Client: The site on my target, a cystatin domain-containing protein from Rhabditomorpha, features a tryptophan in a loop, right beside a proline. My binder is a nanobody.

Target: MVGGHTEQDPTKKEYTDFAWKAVKGINDQASNNGPYYYVPIKVVKATTQVVAGLSTNLEVLVGESTCKKGELQAHEISASNCQAKEGGSRALYKVNIWEKPWENFEQFNVEKIRDVAANEQI

Starting nanobody: EVQLVESGGGLVQAGDSLRLSCTASGRTGSRALMAWFRQAPGKEREFVSVIKMSDGDTDYADSVRGRFSISADSAKNTVYLQMNSLKPEDTAVYYCAVFVLDDDDEDRPPEWVAHWGQGTQVTVSS

The two are predicted to dock like this:
Amino acid sequence: MVGGHTEQDPTKKEYTDFAWKAVKGINDQASNNGPYYYVPIKVVKATTQVVAGLSTNLEVLVGESTCKKGELQAHEISASNCQAKEGGSRALYKVNIWEKPWENFEQFNVEKIRDVAANEQI
Amino acid sequence: EVQLVESGGGLVQAGDSLRLSCTASGRTGSRALMAWFRQAPGKEREFVSVIKMSDGDTDYADSVRGRFSISADSAKNTVYLQMNSLKPEDTAVYYCAVFVLDDDDEDRPPEWVAHWGQGTQVTVSS
Repeated sequence: MVGGHTEQDPTKKEYTDFAWKAVKGINDQASNNGPYYYVPIKVVKATTQVVAGLSTNLEVLVGESTCKKGELQAHEISASNCQAKEGGSRALYKVNIWEKPWENFEQFNVEKIRDVAANEQI
Repeated sequence: EVQLVESGGGLVQAGDSLRLSCTASGRTGSRALMAWFRQAPGKEREFVSVIKMSDGDTDYADSVRGRFSISADSAKNTVYLQMNSLKPEDTAVYYCAVFVLDDDDEDRPPEWVAHWGQGTQVTVSS
């Protein structure tokens, strides 16, 4: 019986969608109290594991956007209206999503891995 | 439209083995999870085992771990549940399910869609 992480294509739409869901929690962290929302730039890595459901682990590059807090509410930001600012703050986040489809259960956890320089290729 | 057909249930004695099978017809997509659940009389349906069809990754409920084994034949869209060392408390209707991630529509988030079989009775006498 083999359990373990399986590498996935990080460019799949489902992972980008998870990244946008996760960024609400990232923007809610007390350490992220600047005047602009963070947005996902890129899902860098995706792995999955079957563990009483499906566990998805992403590494998501996020960045300071052009969208000011107070001009949009957090639930209103999306890829269509909020873009990452050139030269803005960037960070790499670990995002875990645990799903049990038979229970309609979905649980997110986010944790900052490190800051990323604005021009670092990642 | 996905349809599931289970087979292999029956009446056995404690300590015996049974093998259930479940064949899915129709398209299940690239990220299907196939699973077994069971429901004993008067109880809620409970998770038994799951397999990710694309890579064979598996998990089990604690109550069956080490006794049951799930496997798949991806070419036939079929999963098997090998049930060894059966106990009277394993008596239940066993349901096959497939969970398909609908990710083909770029205009909306992917959603899990569940399809359930009709169930097969397993009875374990003491």

Consultant: I number each chain sequentially, without an antibody scheme. Every structure and outcome here comes from computer prediction, with nothing measured in a lab.

Client: The binder's Asp59, in CDR2, touches target Val50 and Val51 and hydrogen-bonds to the Ala52 backbone. Does D59Y favour or disfavour complex formation?

Consultant: The predictions favour it, so this variant becomes the working design. Tyr59 lies against all three residues. A ring probably suits this nonpolar patch better than a charge, despite the loss of that bond and another from binder Asp55 to target Thr6.

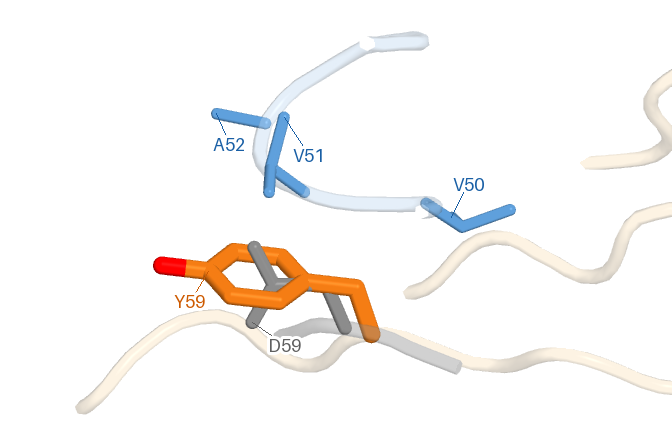
D59Y beside target Val50, Val51 and Ala52, with the old side chain gray, the new one orange and target residues blue. In every panel, a dashed line is a polar contact in that particular model; the description keeps to bonds found in a majority of the models.

Client: Y59D replaces that tyrosine, and F99V replaces CDR3's Phe99, which rests on target Pro101 and Trp102. My colleague expects poorer binding. Is that so?

Consultant: Yes, predicted binding is weaker. Asp59 regains its backbone bond and Val99 keeps both neighbours. Giving up the tyrosine plausibly contributes, but valine's share is unknown.

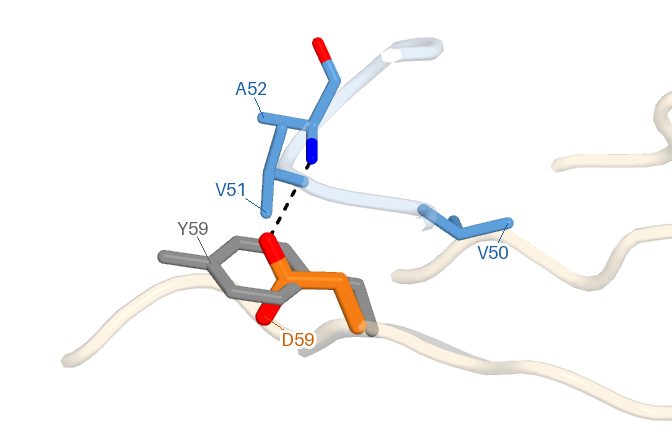
Y59D with target Val50, Val51 and Ala52.

Client: CDR1's Arg31 forms a salt bridge with target Glu14, Asp55 grazes target Thr6 and Gln8, and Tyr59 covers its patch. Do R31M, D55H and Y59V together improve complementarity?

Consultant: No, modelled binding worsens. The variant has no reliable pose, so contacts cannot explain the result or single out a swap.

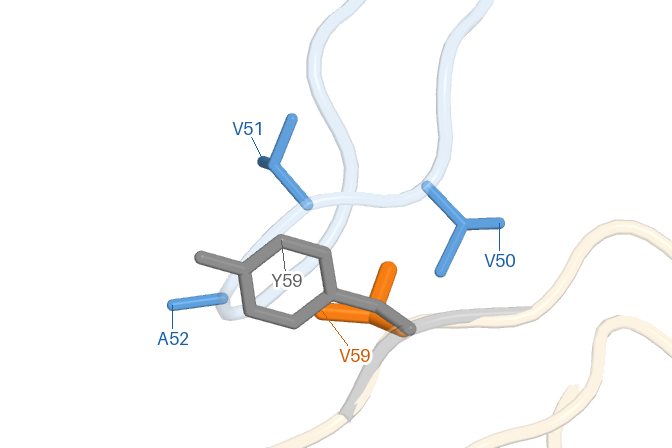
Y59V laid onto the earlier pose, with target Val50, Val51 and Ala52.

Client: Would Y59F, F99V and R108K tighten or loosen the grip? Tyr59 and Phe99 sit as before, and CDR3's Arg108 has no lasting contact.

Consultant: Loosen it, by prediction. Phe59 keeps the patch and adds target Val2, Val99 still meets target Pro101 and Trp102, and Lys108's backbone bonds to target Lys13. These contacts don't account for the decline.

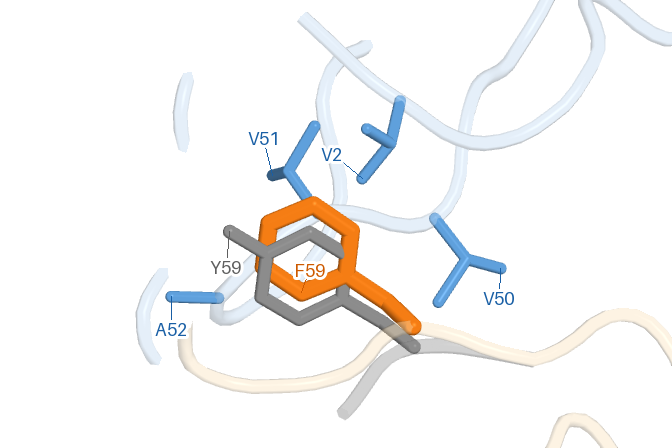
Y59F with target Val2, Val50, Val51 and Ala52.

Client: How would F99L with R108A change the interaction? Again, Phe99 leans on the target's proline and tryptophan while Arg108 is unengaged.

Consultant: It is expected to weaken greatly, and no dependable pose emerges. Leucine preserves nonpolar character, but I cannot separate its effect from alanine's.

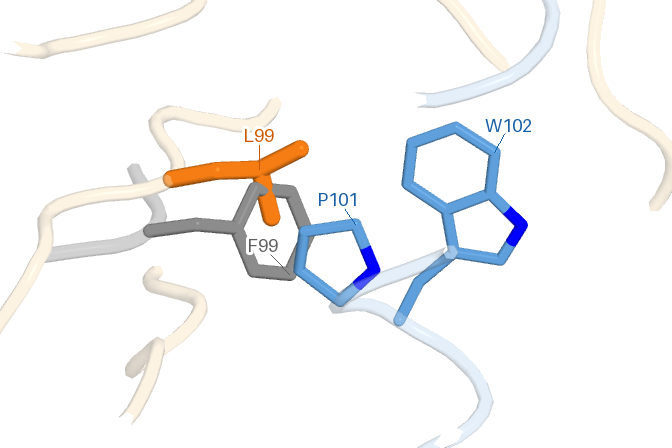
F99L with target Pro101 and Trp102.

Client: CDR3's Trp112 touches target Leu54, Glu99 and Pro101, and hydrogen-bonds to that glutamate. Is the complex favoured by W112F?

Consultant: It is computed to be disfavoured. Phe112 keeps all three neighbours but lacks the indole NH that donates the bond. That loss, perhaps with the smaller ring, is the likely cause.

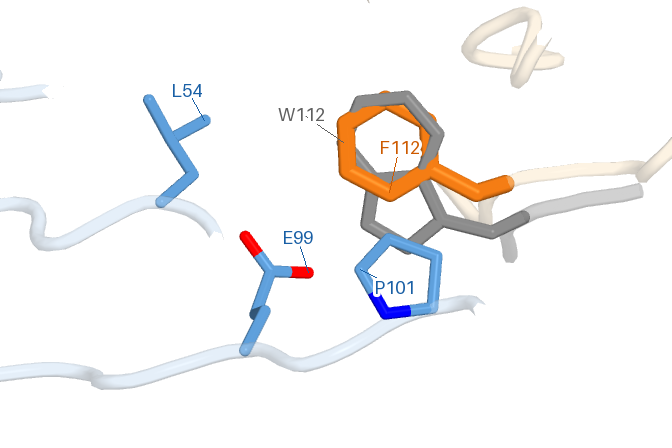
W112F with target Leu54, Glu99 and Pro101.

Client: CDR2's Asp57 touches target Val50 and bonds to its backbone, Tyr59 covers its patch, and CDR3's Asp105 brushes target Lys13. Is my colleague right that D57E, Y59F and D105N together bind more poorly?

Consultant: The predictions agree. Glu57 reaches further, adding target Gly3, Gln49 and a bond to the Gly4 backbone. Phe59 keeps the patch and Asn105 has no steady partner. Binder Asp103 now lies near target Glu14, so repulsion may contribute, though no swap is isolated.

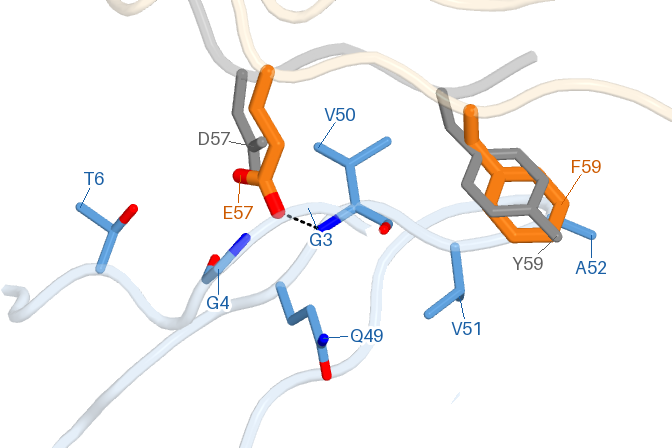
D57E and Y59F with target Gly3, Gly4, Gln49, Val50, Val51 and Ala52.

Client: Arg31 pairs with target Glu14, and CDR2's Lys52 lies against target Val50 and Leu54. Do R31F and K52S improve the fit?

Consultant: No, predicted binding is about the same, so the working design stands. Phe31 trades the salt bridge for contact with target Leu54, Ser52 only skims target Val50, and binder Asp55 bonds to target Thr6 again. Gains may offset losses.

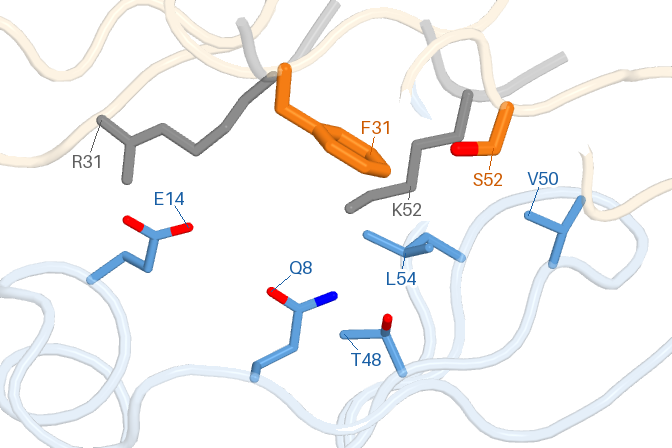
K52S and R31F with target Glu14, Val50 and Leu54.

Client: Would K52R with D57N tighten or loosen the grip? Lys52 touches target Val50 and Leu54, and Asp57 holds that valine's backbone.

Consultant: Tighten it, in the model, and both swaps join the working design. Arg52 hydrogen-bonds to target Thr6 and Thr48, Asn57 bonds to the target's Gly4 backbone, and both touch its Val50. Arginine's branched tip can bridge two hydroxyls, which may help, but the pair shares the credit.

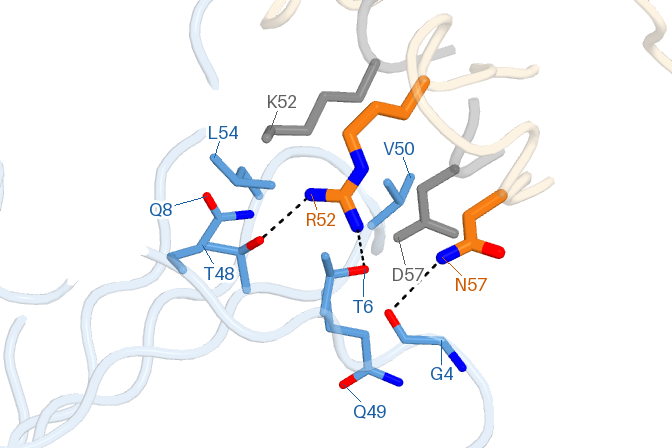
K52R and D57N with target Gly4, Thr6, Thr48, Val50 and Leu54.

Client: CDR3's Glu106 just reaches target Lys13. How would E106D change the interaction?

Consultant: It likely wouldn't, by prediction, and the swap is not kept. Asp106 offers the same charge and glancing contact, probably too peripheral to matter.

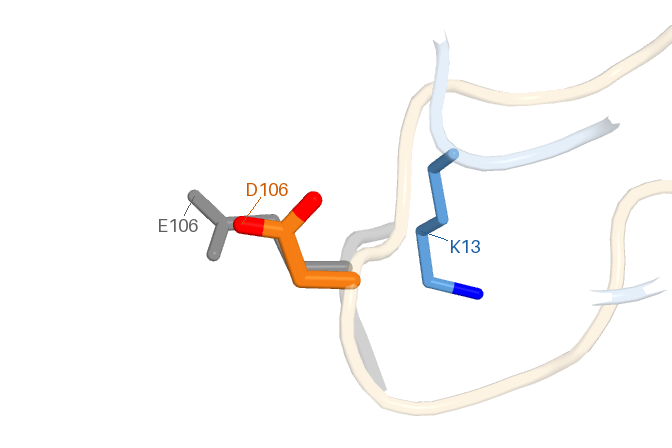
E106D with target Lys13.

Client: Phe99 still rests on target Pro101 and Trp102. Does F99E favour or disfavour the complex?

Consultant: It is strongly disfavoured in the predictions, leaving no trustworthy pose. Burying a carboxylate against those rings would presumably be costly.

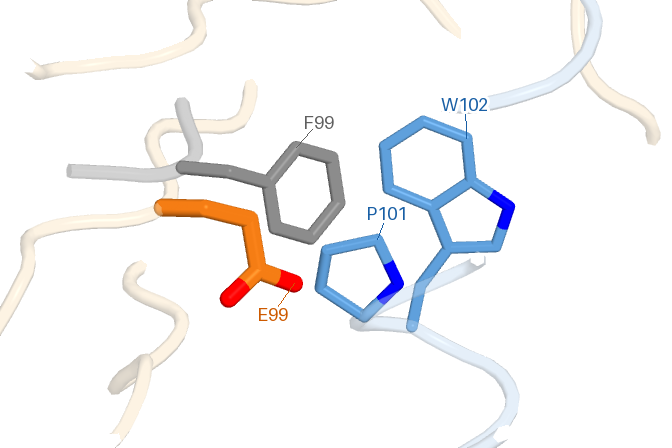
F99E with target Pro101 and Trp102.

Client: And F99K, replacing the same ring contacts? My colleague suspects poorer binding than the working design.

Consultant: Yes, modelled binding is far weaker, again without a settled pose. Since both signs of charge fare badly, I infer that this spot resists a long, charged side chain.

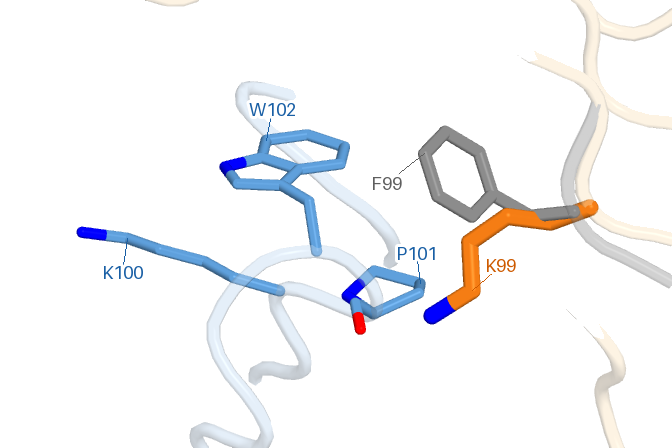
F99K laid onto the earlier pose, with target Lys100, Pro101 and Trp102.

Client: Do F99S, D103T and R108V improve complementarity? Phe99 meets the same two rings, Asp103 is near target Glu14, and Arg108's backbone now bonds to target Lys13.

Consultant: Yes, predicted binding improves, and all three enter the working design. Ser99 touches only target Pro101, while Thr103 and Val108 have no steady partners. Target Trp102 gains contact with the binder's Ala35 and Val50. Serine may make room without adding charge, and threonine removes a likely repulsion. Still, no swap is isolated, and the earlier valine and leucine variants caution that shrinking position 99 is no guarantee.

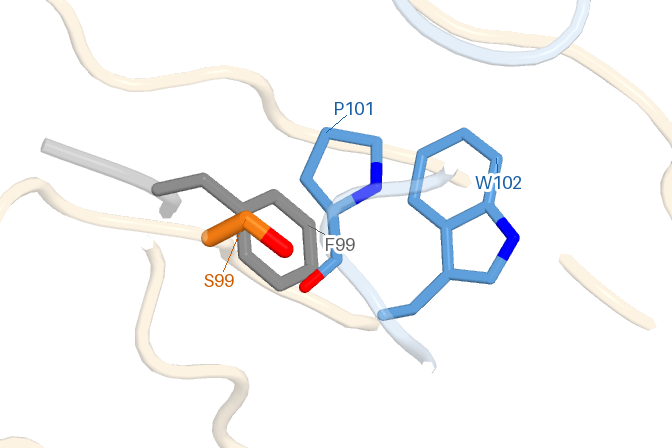
F99S with target Pro101 and Trp102.

Client: Arg52 bridges the target's two threonines, Tyr59 covers its patch, and CDR3's Asp107 grazes target Lys13. What do R52K, Y59F and D107N do to the grip?

Consultant: They are expected to loosen it greatly. Lys52 keeps the bond to target Thr48 but loses Thr6, Phe59 retains the patch, and Asn107 has no lasting contact. The missing bond may matter. Every Phe59 variant also fares worse, though always alongside other swaps.

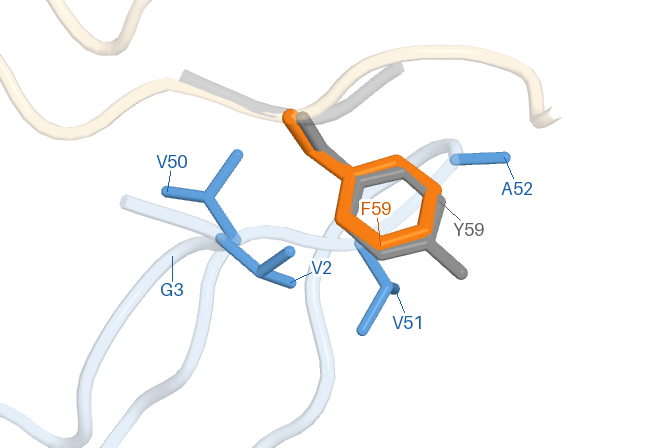
Y59F with target Val2, Gly3, Val50, Val51 and Ala52.

Client: CDR2's Thr58 skims target Val50, and CDR3's Ala114 sits against target Trp102. How would T58A with A114G change the interaction?

Consultant: The predicted interaction is far weaker. Ala58 only brushes target Val2, Gly3 and Val50, and Gly114 loses the tryptophan. Removing that methyl may leave a gap or make the loop floppier, though T58A could contribute too.

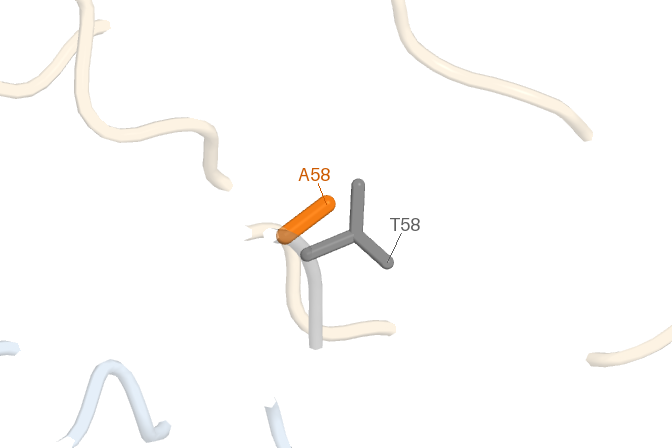
T58A, with no target residue close enough to be drawn.

Client: Which design is best overall?

Consultant: The one carrying K52R, D57N, D59Y, F99S, D103T and R108V. Its predicted binding is far better than the start's, with moderate confidence in the interface.

Final nanobody: EVQLVESGGGLVQAGDSLRLSCTASGRTGSRALMAWFRQAPGKEREFVSVIRMSDGNTYYADSVRGRFSISADSAKNTVYLQMNSLKPEDTAVYYCAVSVLDTDDEDVPPEWVAHWGQGTQVTVSS

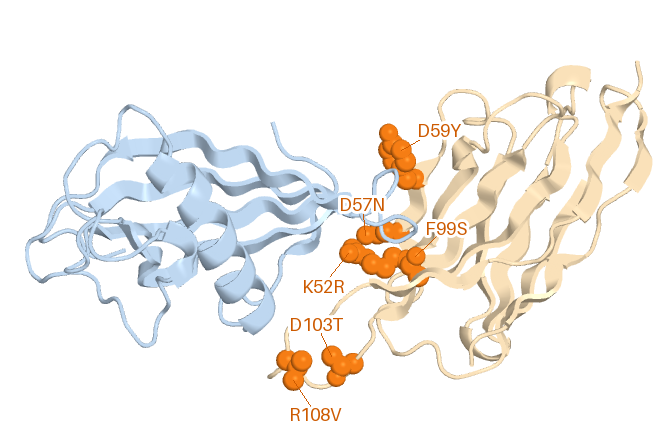
The final complex, with the target pale blue, the binder pale orange and changed side chains as orange spheres.

Client: So what does this target want from a binder?

Consultant: The predictions favour a nonpolar cradle for its Trp102, formed by binder Ala35, Phe37, Phe47, Val50, Ala114 and Trp116. They favour tyrosine at binder position 59 over the target's Val50 to Ala52, and tryptophan at 112 to touch its Pro101 and bond to its Glu99. Binder Arg52 and Asn57, favoured as a pair, supply hydrogen bonds to the target's strand threonines. Small, neutral serine suits binder position 99, at least alongside Thr103 and Val108.

They argue against charge at binder position 99 and against losing Trp112's hydrogen bond. More tentatively, avoid phenylalanine at 59, glycine at 114 and an acidic side chain near the target's Glu14.